# A nanobody against bdelloid kinesin light chain

The target is a kinesin light chain from Bdelloidea, possibly a single domain of the protein. The site is largely helical, with hydrophobic and small polar side chains alongside several basic ones.

Target sequence: MSGEDKDEAEGVVCRSIINYEKALTVQKEQLPSDHPDIARTLFNMGHCYVALTNYDQGLKLMTEALEICRKSLPSNHSDLALTYSSLGSLYVILKQNELALEYFVKASEIHYAAGKPDKRDLWITETSIRRTFS

Starting nanobody (VHH) sequence: QVQLQESGGGLVQAGGSLRLSCAASGTIVIIYDMGWYRQAPGKERELVASILLDGDTDYADSVKGRFTISRDNAKNTVYLQMNSLKPEDTAVYYCAVVAFTFDDDPSGGSYWGQGTQVTVSS

Modelled complex:
């Protein structure tokens, strides 16, 4: 309803993107290309673009973050699971339910392998299964 | 960083109605999914209904046609209209969201409320 409230929230997200872009520039100059800090910045930027309904840019950034996480983090690292579940959420928005399910299952498998299964991950995965088969 | 406040639970006779509300607050970038789970004594927590950012919904078979989920994205609030209530619907109802938040230590994932009791007497 309030156009000013929406404009203010978009302004905060846009300023966050500008700050993440500045951080990313410095990180790429100072860190190896597969450094997990670069992945975290890309990941955070991706969510901001999704919040602005720029799904293509969000997908691009989160996918790049995932590839770095795969190279730089242990296979049971919680940041890797978070990246998978975030891509799952985005693929749900994009109506690609089979891909979304694959990503949610991967996140759940990581939590299981780390000895930290979480019923909240099960909720997300169960909902994705229902969407895929209905 | 996300706080969920449920309301609207209570005691109602079979055939009656209740409306649950859950407001999310905090340093939220986006809420992807919002939904309701319930847990009856001695049972596992089960999905009741969920709703995506774009309004797509999913319901447990046991509540289809009786319960309606909706969300108000401007208020970060999800609602569950529960009609034609049965004693079998008696449970603690939990609000849940999948969200991503701001800050220097950002986090994402699922967040749960503390629950609100719904009791349906015959």
């Amino acid at each position: 309803m309030s156009g000013e409230d929406k404009d203010e929230a978009e302004g905060v997200v846009c300023r966050s993107i500008i700050n993440y872009e500045k951080a990313l520039t410095v990180q790429k100059e100072q860190l190896p290309s597969d450094h997990p800090d670069i992945a975290r910045t890309l990941f955070n930027m991706g969510h901001c673009y999704v919040a602005l309904t720029n799904y293509d840019q969000g997908l691009k950034l989160m996918t790049e973050a995932l590839e770095i996480c795969r190279k730089s983090l242990p296979s049971n690292h919680s940041d890797l699971a978070l990246t998978y579940s975030s891509l799952g959420s985005l693929y749900v928005i994009l109506k690609q339910n089979e891909l979304a399910l694959e990503y949610f299952v991967k996140a759940s498998e990581i939590h299981y392998a780390a000895g930290k299964p979480d019923k909240r991950d099960l909720w997300i995965t169960e909902t994705s299964i229902r969407r895929t088969f209905s | 960083q996300v706080q969920l406040q449920e309301s609207g639970g209570g005691l109602v006779q079979a055939g009656g109605s209740l409306r649950l509300s859950c407001a999310a607050s905090g340093t939220i970038v986006i809420i992807y999914d919002m939904g309701w789970y319930r847990q009856a004594p001695g049972k596992e927590r089960e999905l009741v209904a969920s709703i995506l950012l774009d309004g797509d919904t999913d319901y447990a078979d046991s509540v289809k046609g009786r319960f309606t989920i909706s969300r108000d994205n401007a208020k970060n609030t999800v609602y569950l209209q529960m009609n034609s209530l049965k004693p079998e619907d008696t449970a603690v109802y939990y609000c849940a969201v999948v969200a991503f938040t701001f800050d220097d230590d950002p986090s994402g994932g699922s967040y749960w409320g503390q629950g609100t009791q719904v009791t349906v007497s015959s």

All structures and outcomes here come from computation, and none from measurement. Numbering runs sequentially along each chain, without an antibody scheme. Target residues are always marked as such, and all others belong to the binder. Each design is built on and compared with the best so far, called the reference.

## CDR3 and the CDR1 contact patch

The first design is F100Y + F102Y, in CDR3. F100 rests against target F43, N44 and H47, and F102 against target V12 and V13. The predicted interaction benefits, and this becomes the reference. Y100 packs against target H47 and L82 and hydrogen-bonds to target S85 and S89, while Y102 only grazes target Y20. The hydroxyl at 100 is a plausible cause, though neither mutation is tested alone.

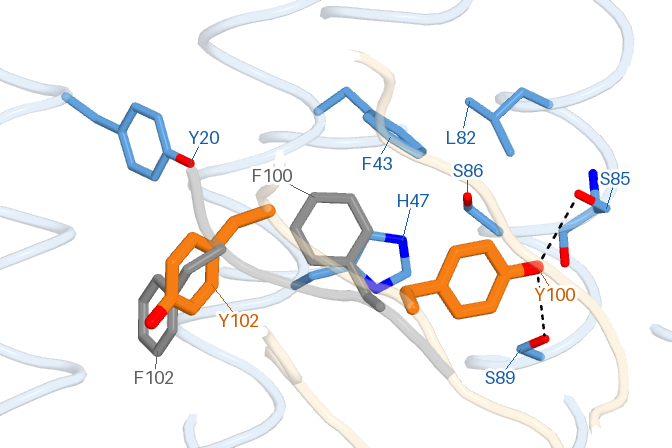
F100Y + F102Y near target Y20, H47, S85 and S89, with old side chains gray, new ones orange and target residues blue. Only one of the repeated predictions is pictured each time, with dashes for its possible hydrogen bonds; the text counts only contacts that most of the models share.

Next comes I30V + P106R + G109Y + S110G. In CDR1, I30 contacts target H47, V50 and A51. In CDR3, P106 brushes target R40 and L82, G109 brushes target I124, and S110 lies against target W123. Per the model, the set probably boosts affinity, and all four mutations carry forward. R106 forms a salt bridge with target D79, despite the like charge of target R40 nearby. Y109 covers target L82, S85 and D121, the G110 backbone hydrogen-bonds to target R120, and Y32 gains target L90. These additions may outweigh the shorter reach of V30, which keeps only target A51.

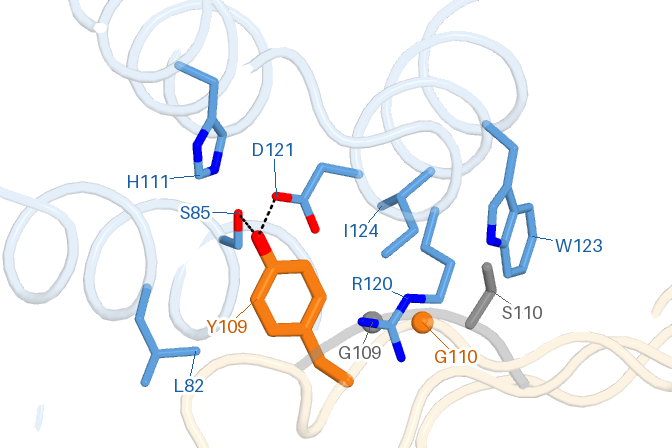
G109Y + S110G near target L82, S85, R120, D121 and W123.

V30L + Y32S alters CDR1. V30 touches target A51, while Y32 hydrogen-bonds to target H47 and packs among target H47, V50, S89, L90 and I93. The model expects binding to fall sharply, so the reference stands. No reliable binding pose emerges. Serine probably cannot fill the space the ring leaves, although L30 may share the blame.

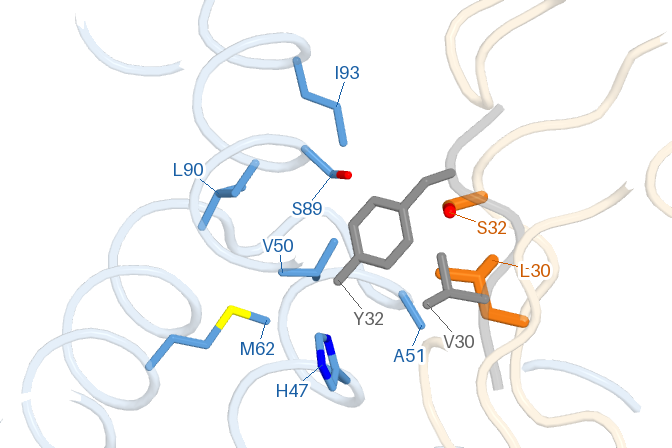
V30L + Y32S near target H47, V50, A51 and I93.

## Hydrophobic and polar contacts of CDR2 and CDR3

L52W + D104Y replaces a CDR2 leucine lying against target V92 and R131, and a CDR3 aspartate paired with target R40. This variant is predicted to bind less tightly than the reference and is dropped. W52 adds target S89 and I93, Y104 trades the salt bridge for contact with target L82, and Y32 loses target L90. The larger ring at 52 may crowd the surface that Y32 uses.

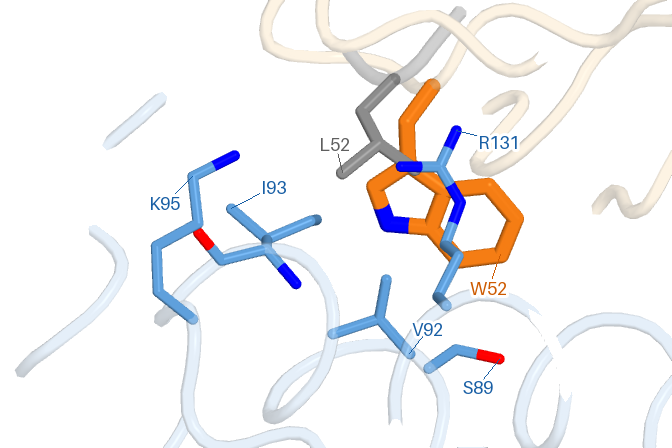
L52W near target S89, V92, I93 and R131.

V98D + Y102D puts two acids in CDR3, where V98 packs against target W123 and Y102 skims target V12, V13, S16 and Y20. The modelled interaction benefits, making this the new reference. D98 hydrogen-bonds to target S89 and touches target I124, and D102 hydrogen-bonds to target Y20. L53 also gains target V50, while Y109 loses target S85. Carboxylates accept hydrogen bonds well from hydroxyls, and their charge may suit this arginine-rich site.

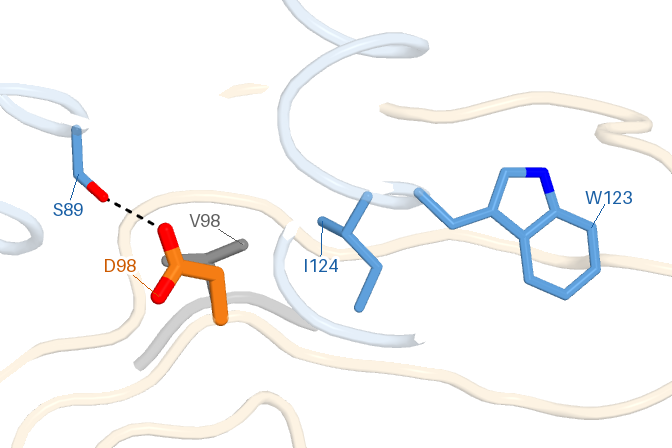
V98D near target S89, W123 and I124.

L53I + G108N changes a CDR2 leucine resting on target V50 and I93, and a CDR3 glycine that just reaches target L82. Per the model, the pair probably lowers affinity greatly, and it is set aside. The binder adopts another pose, with I53 against target S89, V92 and I93 and N108 lacking a stable partner. Either branching near the backbone at 53 or lost glycine flexibility could be responsible.

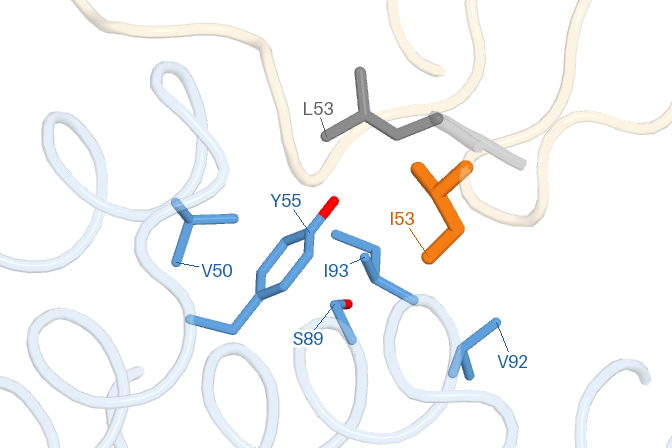
L53I near target V50, S89, V92 and I93.

## Around target H47 and R40

In Y32L + G108A, the tyrosine bonded to target H47 and packed beside target V50 and I93 changes along with the glycine near target L82. The model expects binding to fall steeply, and neither mutation is kept. The binder cannot be placed with confidence. Hydrophobicity alone may be insufficient at 32, but the glycine mutation confounds that reading.

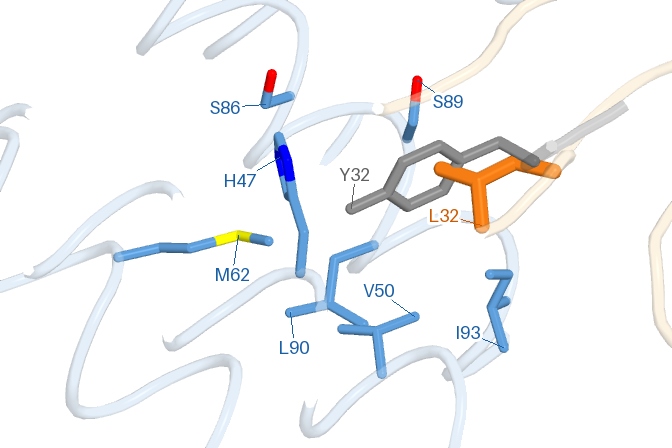
Y32L near target H47, V50, L90 and I93.

Y100H + D104Q lies within CDR3. Y100 now packs against target F43, H47 and L82 and hydrogen-bonds to target N44, while D104 pairs with target R40. The variant is expected to bind about as well as the reference, which stays. H100 keeps target F43, N44 and H47, adding a hydrogen bond to the last, and Q104 has no lasting contact. Another polar ring seems acceptable at 100, and the salt bridge appears dispensable unless histidine offsets its loss.

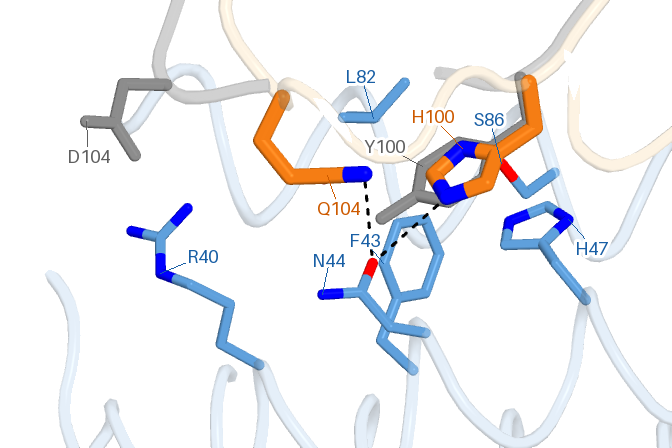
Y100H + D104Q near target R40, F43, N44 and H47.

Y32N + T57I + R106E + Y109Q spans all three CDRs. Y32 occupies its patch beside target H47, and R106 lies along target R40 while pairing with target D79. T57 and Y109 only graze target R131 and R120, respectively. The computed interaction suffers badly, and the set is discarded. With no dependable pose, the causes are uncertain, but losing the ring at 32 and placing an acid near target D79 are both plausible.

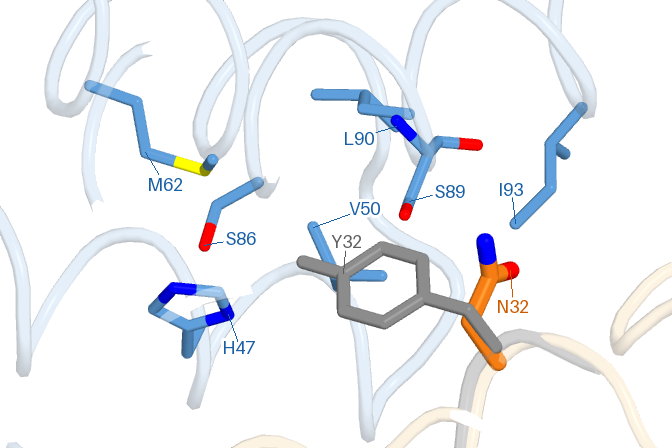
Y32N near target H47, V50, L90 and I93, with the variant laid onto the earlier design's pose.

## CDR2 near target R131 and CDR3 near target L82

I51W + G108Y enlarges two residues in marginal contact, I51 with target R131 and G108 with target L82. Per the model, affinity probably drops a long way, so the reference is unchanged. The pose shifts, and neither ring engages the target steadily. Such slight contacts do not explain the loss, which may instead reflect altered loop shape.

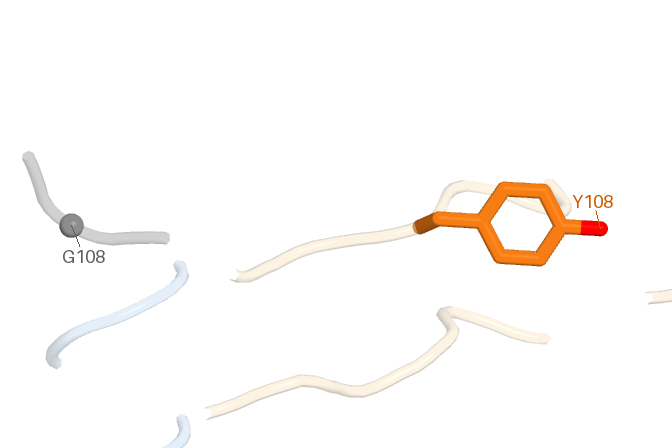
G108Y with the old binder laid onto the new pose and no target residue close enough to draw.

L52Y + R106V replaces the leucine against target V92 and R131 and the arginine paired with target D79. The model expects a large fall in binding, and the pair is not retained. Y52 adds target I93 and a hydrogen bond to the backbone of target S89, but V106 merely brushes target L82. Y32 loses target L90, L53 loses target V50, and framework A74 loses target M1. As with tryptophan, a ring at 52 may disturb its neighbors, and the missing salt bridge may add to the cost.

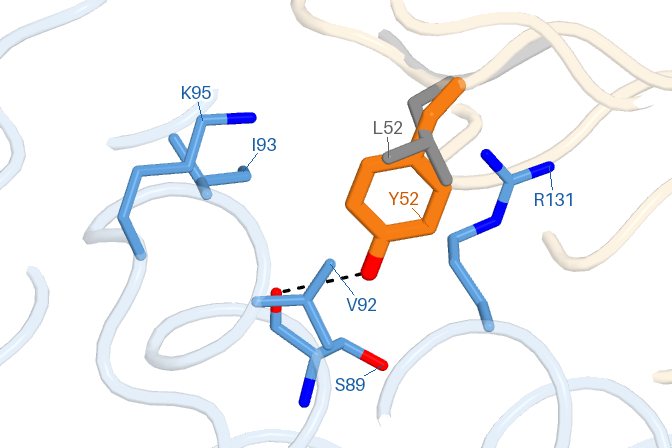
L52Y near target S89, V92, I93 and R131.

I51S + Y109F alters residues that lightly touch target R131 and R120, respectively. By prediction, this variant should bind about as well as the reference, which is retained. S51 makes no consistent contact, while F109 spreads over target H47, L82, S85, S86 and R120. That wider packing brings no evident net gain, and neither the isoleucine nor the tyrosine hydroxyl appears essential.

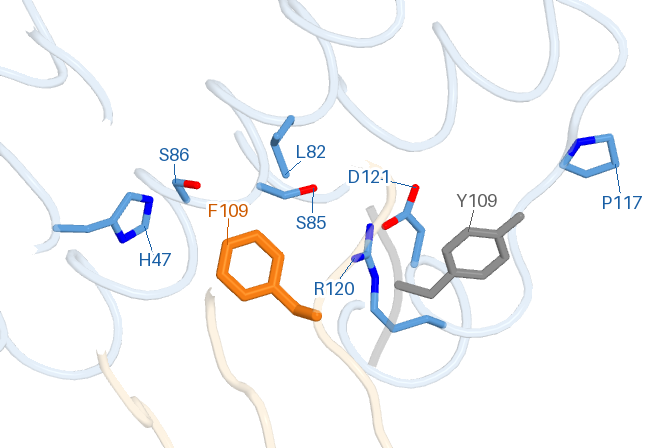
Y109F near target H47, L82, S85, S86 and R120.

## Loop contacts around target V50, R40 and R131

L53V + D102N shortens the leucine on target V50 and I93 and neutralizes the aspartate bonded to target Y20. The predicted interaction suffers, and both mutations are left behind. In a changed pose, V53 meets target V92 and I93, and N102 has no stable partner. Like isoleucine, valine misses target V50, which hints that leucine's shape matters, though the lost hydrogen bond may too.

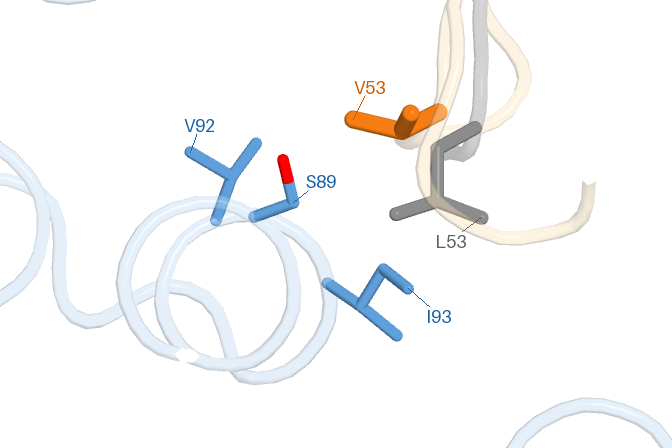
L53V near target S89, V92 and I93, with the old binder laid onto the new pose.

V30F + D104Y puts rings where V30 contacts target V50 and A51 and D104 pairs with target R40. Per the model, this probably lowers affinity severely, so the reference stays. F30 adds target H47, and Y104 packs against target R40, F43, D79 and L82 and hydrogen-bonds to target T83. However, V29 loses target H47 and C48, Y32 loses target L90, and D105 approaches the like charge of target D79. The added bulk seems to come at the expense of the existing CDR1 fit.

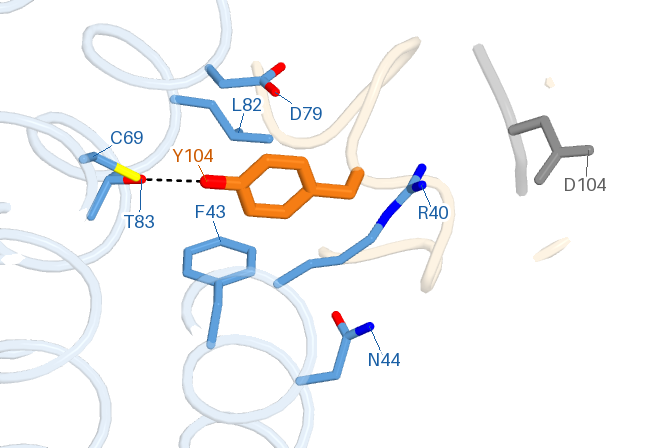
D104Y near target R40, F43, D79, L82 and T83, with the old binder laid onto the new pose.

In D33N + S50K + I51E + G110Y, the original S50 hydrogen-bonds to target R131, D33 and I51 graze that arginine, and G110 now has no steady contact. The model expects binding to fall heavily, and the set is rejected. The binder repositions, leaving K50 and E51 without stable partners, while N33 and Y110 skim target W123 and R120, respectively. Removing an acid and adding lysine beside an arginine is plausibly unfavorable, though no mutation is isolated.

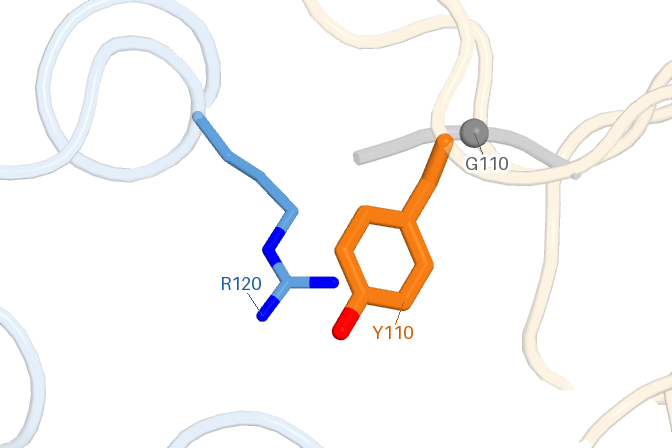
G110Y near target R120, with the old binder laid onto the new pose.

## The whole interface

The best design is the reference established by V98D + Y102D. Relative to the start it carries I30V + V98D + F100Y + F102D + P106R + G109Y + S110G. Its predicted binding is far better, and its interface is modelled with confidence.

Final sequence: QVQLQESGGGLVQAGGSLRLSCAASGTIVVIYDMGWYRQAPGKERELVASILLDGDTDYADSVKGRFTISRDNAKNTVYLQMNSLKPEDTAVYYCAVDAYTDDDDRSGYGYWGQGTQVTVSS

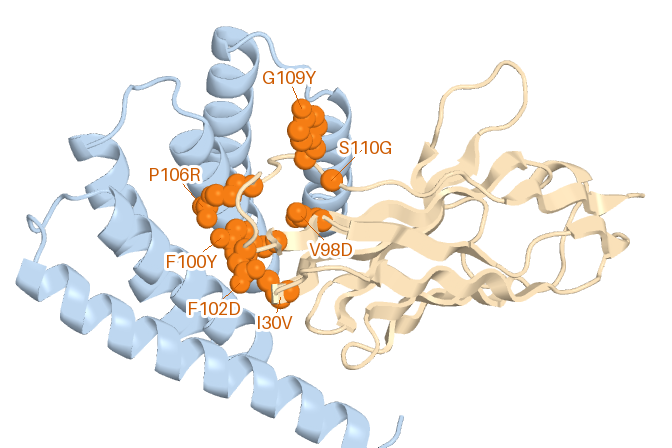
The final complex, with the target pale blue, the binder pale orange and side chains that differ from the start as orange spheres.

Because every design combines mutations, preferences at single positions are inferences. The predictions favor an aromatic center around target H47, with tyrosine at 32 and a polar ring, tyrosine or histidine, at 100. Around it they favor modest aliphatic side chains: valine at 30 against target V50 and A51, and leucines at 52 and 53 against target V92 and I93.

In CDR3, the favored arrangement has aspartates at 98 and 102 bonding to target S89 and Y20, arginine at 106 pairing with target D79, and glycine at 108. In CDR2, S50 bonds to target R131, and the untested D54, D56 and D58 meet target K95 and R130. Glutamine at 104, phenylalanine at 109 and serine at 51 appear tolerated.

The predictions disfavor replacing Y32, R106 or G108, putting beta-branched residues at 53, and adding large rings at 30, 52 or 104, where new packing coincides with lost contacts elsewhere.